The binder covers a patch on a bacterial stage 0 sporulation protein A homolog, made up of one face of a helix, the strand beside it and the adjoining loops. The surface mixes hydrophobic side chains with polar groups and exposed backbone.

The target sequence is MKWRERNMKKKPDKKIMLVDDSPIMLRNIKNILDRKYEVFLTTSGQQALKAIPEKEPDVVVLDYKMPDLDGKAVFEEMQKDEYMKNIPVIFLTSVSDSKTIQSILALKPAGYILKPPDKDKVLETIQEALRKK

The starting design, an 82-residue minibinder, is NPFAEFLEELKREGGGSEGGKRKRIKALIEFFERQQKIFERMREEFKKSGNEEGFEEYEKERRRFIEEFIKAMWELYRAMDN

The predicted pose of the binder on its target:
Amino acid sequence: MKWRERNMKKKPDKKIMLVDDSPIMLRNIKNILDRKYEVFLTTSGQQALKAIPEKEPDVVVLDYKMPDLDGKAVFEEMQKDEYMKNIPVIFLTSVSDSKTIQSILALKPAGYILKPPDKDKVLETIQEALRKK
Amino acid sequence: NPFAEFLEELKREGGGSEGGKRKRIKALIEFFERQQKIFERMREEFKKSGNEEGFEEYEKERRRFIEEFIKAMWELYRAMDN
Repeated sequence: MKWRERNMKKKPDKKIMLVDDSPIMLRNIKNILDRKYEVFLTTSGQQALKAIPEKEPDVVVLDYKMPDLDGKAVFEEMQKDEYMKNIPVIFLTSVSDSKTIQSILALKPAGYILKPPDKDKVLETIQEALRKK
Repeated sequence: NPFAEFLEELKREGGGSEGGKRKRIKALIEFFERQQKIFERMREEFKKSGNEEGFEEYEKERRRFIEEFIKAMWELYRAMDN
């Protein structure tokens, strides 16, 4: 009898959407999250905006700098929608200049993660965003 | 930690008013930009010397400084909303 089954194969009850145009970045963050969360991957802001209403993520981890539709634009589109505006957004950024940091903070996100992502920081930031809900 | 000392000084000098909080934000940004220039000069020195171990330690310290700056800015922005 599989006495470990209840502890090893539990389906995650929280859903995280990752939005980043780098497949390597998506894979790295997904590997951190897979044991705790159901993870959806998107490779552009446009794909993310189409997928969010369908997948209904509990948190969106959103790359700030992306081609075409960047993280700021995605966030602002989410704020226009009655459903999406309530989803916590964590920005993922490699940017370290003060102007960009001010722009991110002015959006009042649920959190941020500096690239390259640290496992403990990723987990803590997502847990805090979920708790705030 | 000179950043922690700077933050304590800002708390002592700034008022609880909206103007005082904006003044602290401006001071924090100016402090950050000044330190970023120092980090950039250090980066150039490590490149010239070829000191890979020193460069790795420098990058670790720079990342930590950026994290502390963002945390401090975050706290000030939250205080402005409440």

All structures and binding effects here are computed, not measured. The binder faces the target with its second and third helices and its C-terminal tail. Each mutant is made from the incumbent, the best design so far, which at first is the starting design.

Binder M73, in the third helix, only grazes target Q102 and L105. If M73Y were built, would it beat the incumbent at binding? Probably not; it is predicted to fall short. The tyrosine rests against both residues, but binder Y77 shifts from target L105 to K108. The bulkier ring may make its contacts at a neighbor's expense.

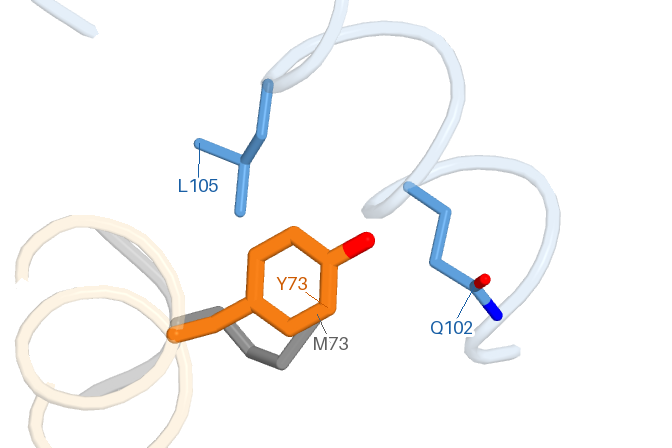
Binder M73Y beside target Q102 and L105, with the old side chain gray, the new one orange and target residues blue. Only one of the repeated predictions is pictured each time, with dashes for its possible hydrogen bonds; the text goes by what most predictions agree on, which may be fewer bonds.

In the second helix, binder I29 lies against target Q102 and binder F32 against target S98, while D81 in the tail forms a salt bridge with target K108. Does I29N+F32Q+D81Q retain, exceed or fall short of the incumbent's binding? It is predicted to fall short. N29 and Q32 hydrogen-bond to Q102 and S98, but Q81 merely touches K108, and binder E33 loses S98. The new bonds apparently do not repay the lost hydrophobic bulk and polar pairings.

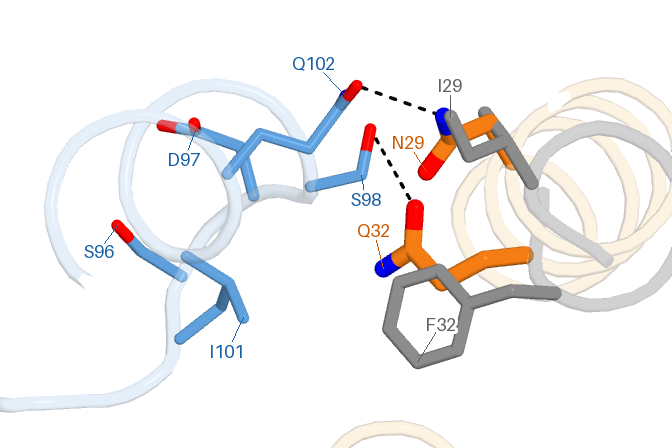
Binder F32Q and I29N with target S96, D97, S98, I101 and Q102.

Binder E33, in the second helix, touches and hydrogen-bonds to target S98. Does E33L bind more tightly than the incumbent? No, less tightly, by prediction. Leucine finds no lasting partner, which suggests that this position needs a group able to accept a bond from the serine.

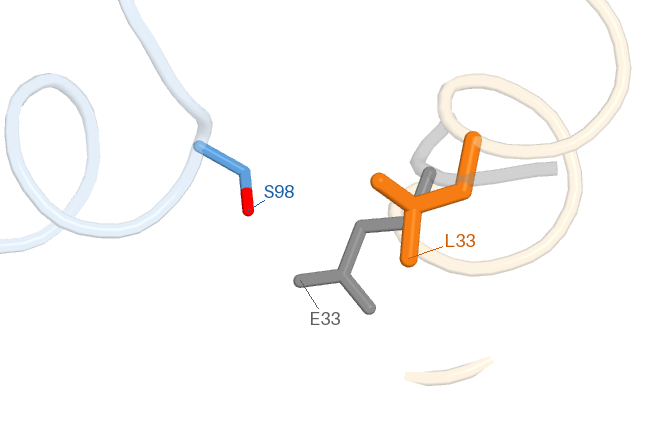
Binder E33L near target S98.

Binder I70, in the third helix, sits against target I101 and Y112. Would I70M beat the incumbent? Most likely, yes: the predicted gain is large, and it becomes the incumbent. Methionine keeps both contacts and adds target V95 and L114. Binder F32 also gains target V95 and D97, although the D81 salt bridge is lost. A longer, flexible side chain seems to fill the hydrophobic surface between helix and strand better than branched isoleucine.

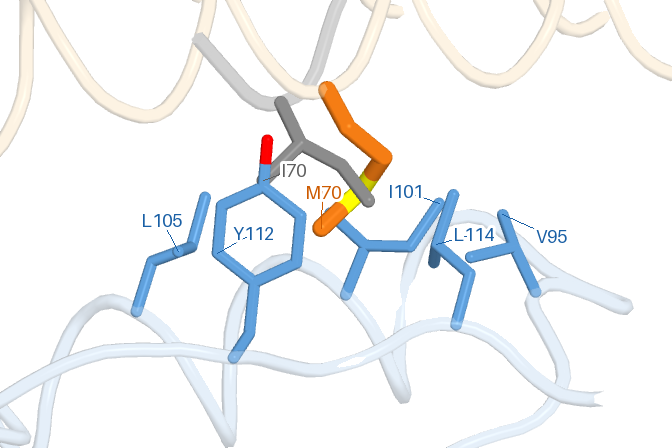
Binder I70M among target V95, I101, L105, Y112 and L114.

Binder F32 now covers target V95, D97, S98 and I101. In the third helix, binder R63 hydrogen-bonds to the backbone of target P116, and K71 brushes target Y112. Does F32H+R63A+K71R keep, surpass or fall below the incumbent's binding? It falls far below in the prediction. H32 and A63 both lose hold of the target, while R71 stays marginal. Either loss could be responsible, or both.

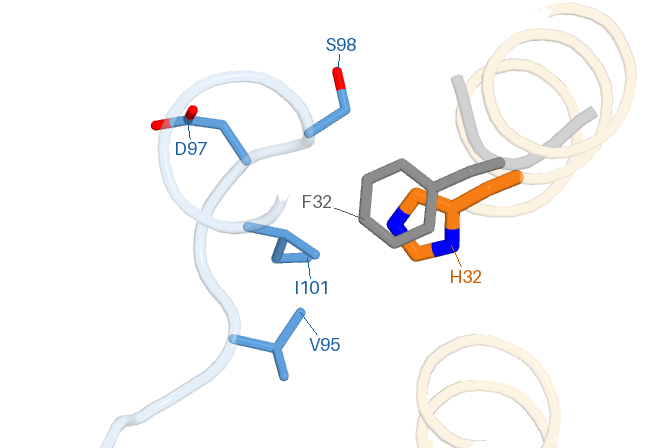
Binder F32H with target V95, D97, S98 and I101.

Binder W74, in the third helix, spans target L105, P109, A110, G111 and Y112. Is W74F a tighter binder than the incumbent? No, it is modelled as just as tight, and the incumbent stays. Phenylalanine gives up P109 and A110 but keeps the rest, so the smaller ring appears to cover what matters.

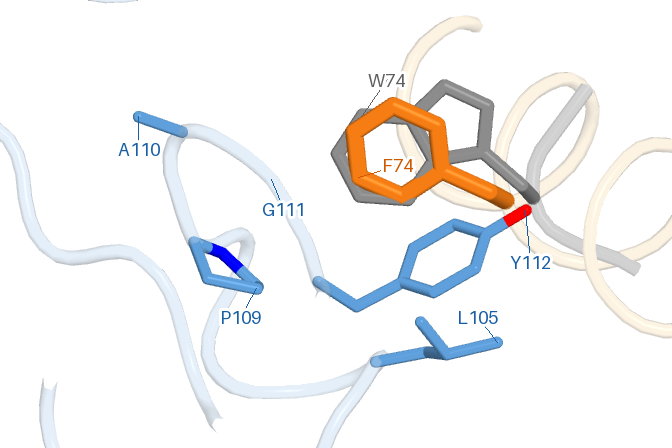
Binder W74F against target L105, P109, A110, G111 and Y112.

Along the same helix, binder I66 touches target V95, W74 has the contacts just described, and R78 has no lasting partner. Would I66L+W74F+R78Q outdo the incumbent? Most likely, yes. It is predicted to bind better, and all three replacements are carried forward. L66 keeps V95, F74 sits much as it did alone, Q78 hydrogen-bonds to the backbone of target P109, and binder M70 takes over target L105 from M73. Since W74F alone was neutral, the new bond is a plausible source of the gain, but L66 or the combination may also count.

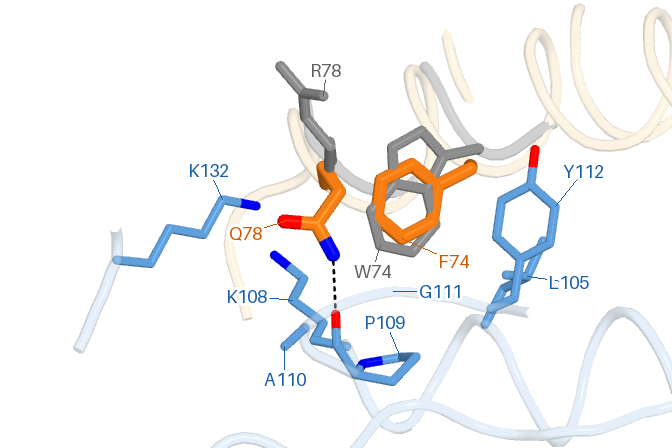
Binder W74F and R78Q with target L105, K108, P109, A110, G111, Y112 and K132.

Binder I29 rests on target S98 and Q102, binder E67 in the third helix skims target Y112 and L114, and binder Q78 holds the P109 backbone. Does I29E+E67N+Q78N retain, exceed or fall short of the incumbent's binding? It is expected to fall short. E29 hydrogen-bonds to S98 and Q102, and N67 remains peripheral. N78 loses the backbone bond, perhaps because asparagine is too short, and M70 slips off L105. Again, added hydrogen bonds at position 29 do not rescue a mutant.

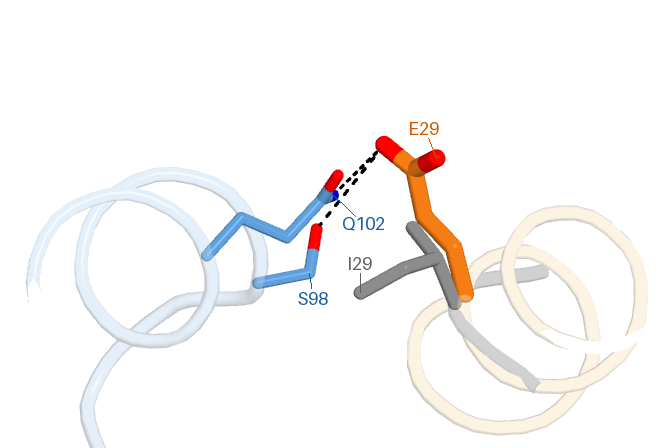
Binder I29E beside target S98 and Q102.

Binder N82, at the tip of the tail, hardly reaches target K108. Does N82Y bind more tightly than the incumbent? No, about as tightly in the model, and it is not kept. Tyrosine lies against target A106 and K108, but contacts from a presumably mobile chain end may be worth little.

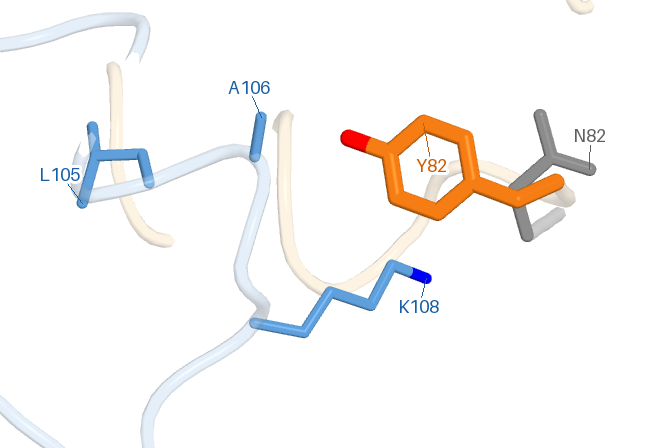
Binder N82Y near target L105, A106 and K108.

Binder R63 bonds to the target's P116 backbone, E67 skims target Y112 and L114, and F74 lies on target L105, G111 and Y112. If R63I+E67Y+F74Y were made, would it beat the incumbent? Probably not; it is predicted to fall far short. Y67 meets target Y112, L114 and K121 and bonds to the L114 backbone. However, I63 loses the P116 bond, Y74 keeps only L105, and M70 loses V95 and L105. The gains at the rim seem to come with a poorer fit at the center.

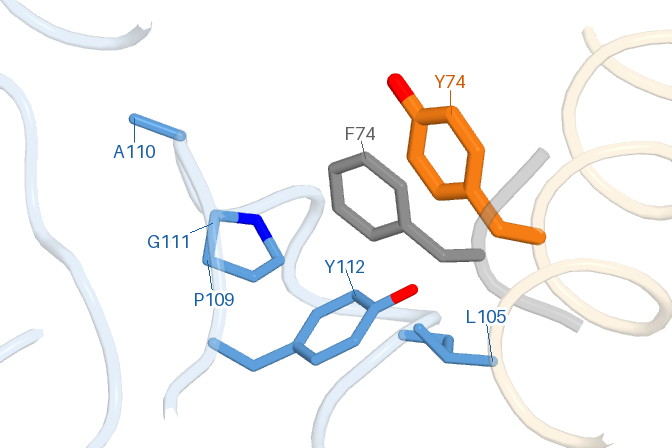
Binder F74Y with target L105, P109, A110, G111 and Y112.

Binder M80, in the tail, hydrogen-bonds through its backbone to target K108. Does M80L match, exceed or trail the incumbent's binding? It is predicted to match it, so the incumbent stands. Leucine preserves the bond, as one might expect when a similar side chain is swapped in and the main chain does the work.

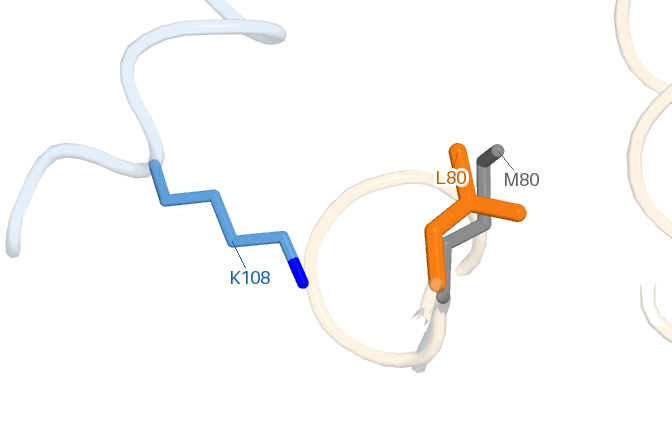
Binder M80L beside target K108.

Binder I29 and F32 together cover target V95, D97, S98, I101 and Q102. Binder Y77, late in the third helix, lies along target Q102, L105 and A106 and makes a backbone hydrogen bond with K108. Does I29W+F32S+Y77R bind more tightly than the incumbent? No, far less tightly, according to the prediction. W29 keeps isoleucine's contacts, but S32 only grazes S98, R77 keeps only L105, and the bonds from binder Q78 and M80 vanish. Removing the two aromatic rings probably loosens both helices.

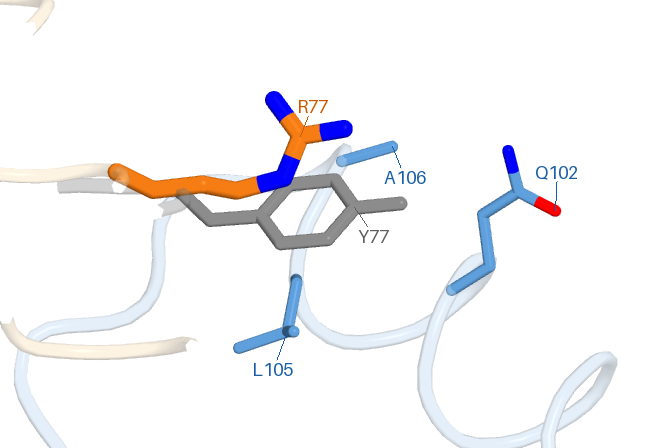
Binder Y77R with target Q102, L105 and A106.

Binder I25, in the second helix, lightly touches target Q102, while R63 holds the P116 backbone and E67 skims target Y112 and L114. Would I25S+R63T+E67K beat the incumbent? Probably not; it is predicted to be far worse. The model cannot place this mutant reliably, so its contacts are unknown. Threonine is probably too short to make arginine's bond, but the charge reversal at 67 or the loss of hydrophobic I25 could also contribute.

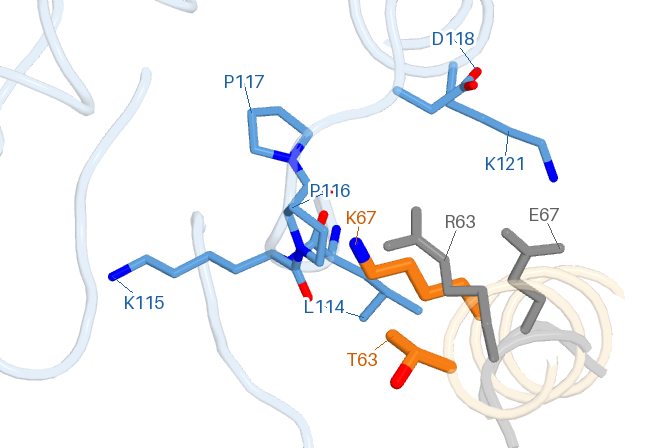
Binder R63T and E67K, laid onto the earlier design's pose, with target L114, K115, P116, P117, D118 and K121.

Binder E33 still hydrogen-bonds to target S98. Does E33D retain, exceed or fall short of the incumbent's binding? It retains it in the prediction and is not adopted. Aspartate makes the same bond. Taken with the leucine result, this suggests that the acceptor group matters more than its exact reach.

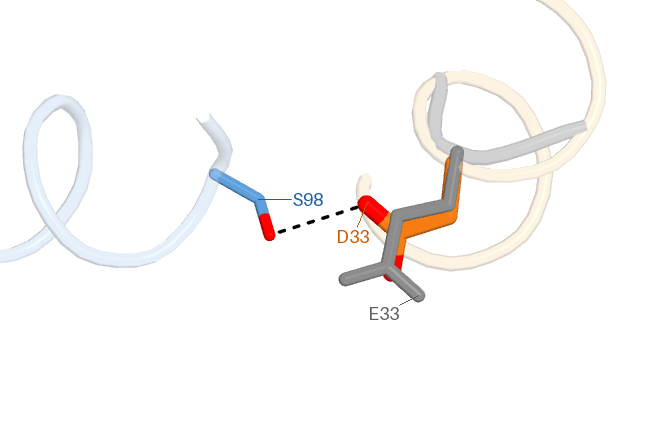
Binder E33D beside target S98.

Binder F69, in the third helix, presses against target I101. Is F69Q a tighter binder than the incumbent? No, it is computed to be far weaker, with no dependable bound arrangement. This lone replacement shows that a short list of partners can hide an important residue. The ring probably shields hydrophobic I101 and may also brace the binder's own helices, roles that suit polar glutamine poorly.

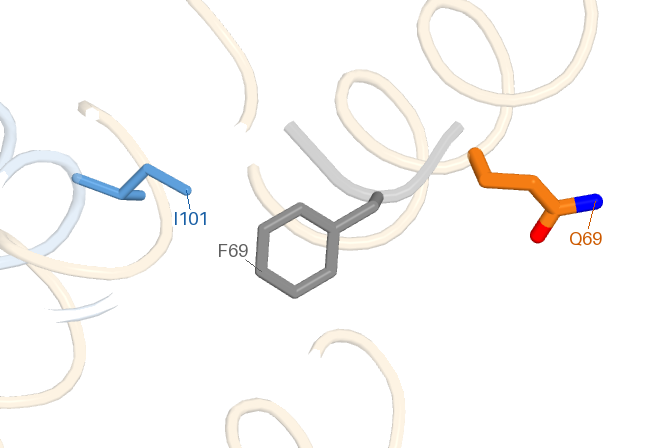
Binder F69Q, laid onto the earlier design's pose, with target I101.

Binder R63 bonds to the target's P116 backbone, L66 touches target V95, and F69 meets target I101. Would R63F+L66A+F69I outdo the incumbent? Probably not; predicted binding is far poorer. F63 lies against target L114, K115 and P116 but cannot make arginine's bond. A66 still touches V95, while I69 loses I101. Hydrophobicity alone may not be enough at position 69, though the other replacements share the suspicion.

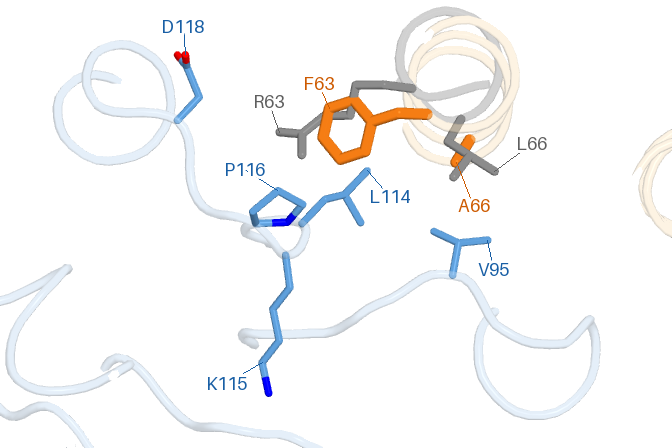
Binder R63F and L66A with target V95, L114, K115, P116 and D118.

In the second helix, binder I25 brushes target Q102 and Q36 brushes target V95 and S96, while binder M80 makes its backbone bond to target K108. Does I25L+Q36A+M80D keep, surpass or fall below the incumbent's binding? It is predicted to fall below. L25 stays marginal, A36 and D80 make no lasting contact, and the contacts of Q78 with P109 and M70 with L105 are lost. Aspartate forms no salt bridge with the lysine and may instead unsettle the tail, which leucine left bonded.

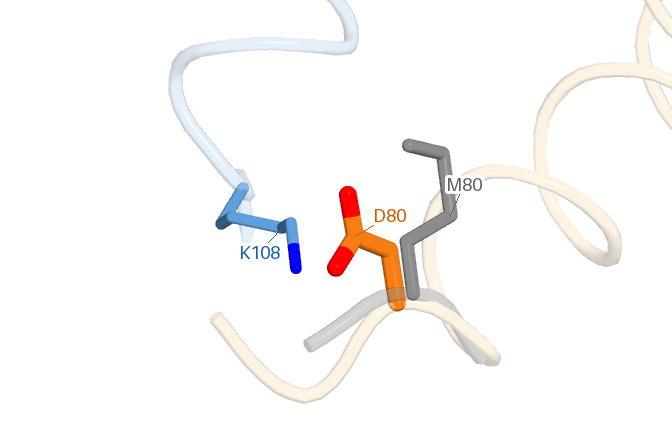
Binder M80D near target K108.

Binder I29 rests on target S98 and Q102, R63 holds the P116 backbone, and M70 nestles among target V95, I101, L105, Y112 and L114. Does I29M+R63K+M70Q bind more tightly than the incumbent? No, far less tightly by prediction, and the model finds no trustworthy placement. A polar amide in methionine's hydrophobic seat is a likely cause, although the other two replacements cannot be cleared.

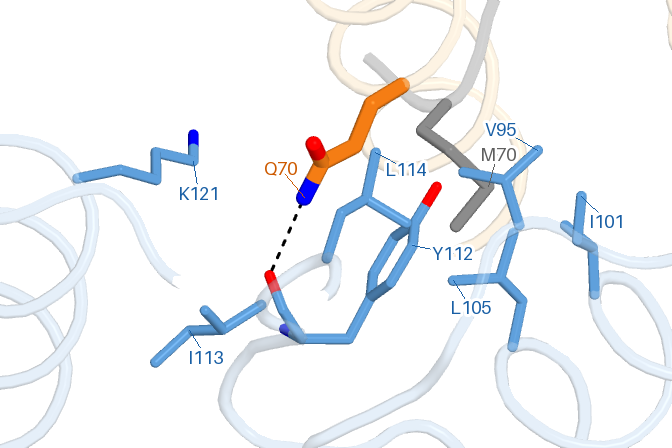
Binder M70Q, laid onto the earlier design's pose, among target V95, I101, L105, Y112, I113, L114 and K121.

The best design overall carries I66L+I70M+W74F+R78Q. It is predicted to bind far better than the starting design, with a confidently modelled interface.

Its sequence is NPFAEFLEELKREGGGSEGGKRKRIKALIEFFERQQKIFERMREEFKKSGNEEGFEEYEKERRRFLEEFMKAMFELYQAMDN

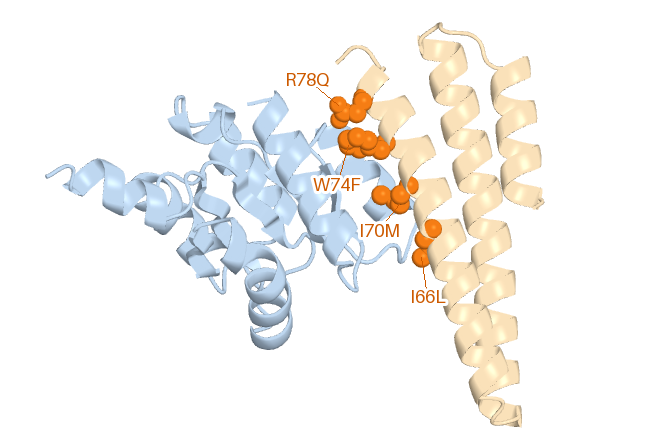
The whole final complex, with the target pale blue, the binder pale orange and the side chains that differ from the start as orange spheres.

The predictions favor a binder that fills the target's hydrophobic surface at V95, I101, L105, Y112 and L114. The clearest evidence is for flexible methionine at binder position 70 and phenylalanine at 69, with either phenylalanine or tryptophan serving at 74. Binder F32, Y77 and the aliphatic residues at 29 and 66 complete the cover, though they were changed only alongside other positions.

Around that center, the predictions favor well-placed polar groups: an acid at binder 33 for target S98 and, less certainly, arginine at 63 and glutamine at 78 for the backbone of target P116 and P109. Methionine or leucine at 80 preserves the tail's bond to target K108. They argue against making the central side chains small or polar, crowding position 73 with tyrosine, and trading central packing for extra contacts at the rim.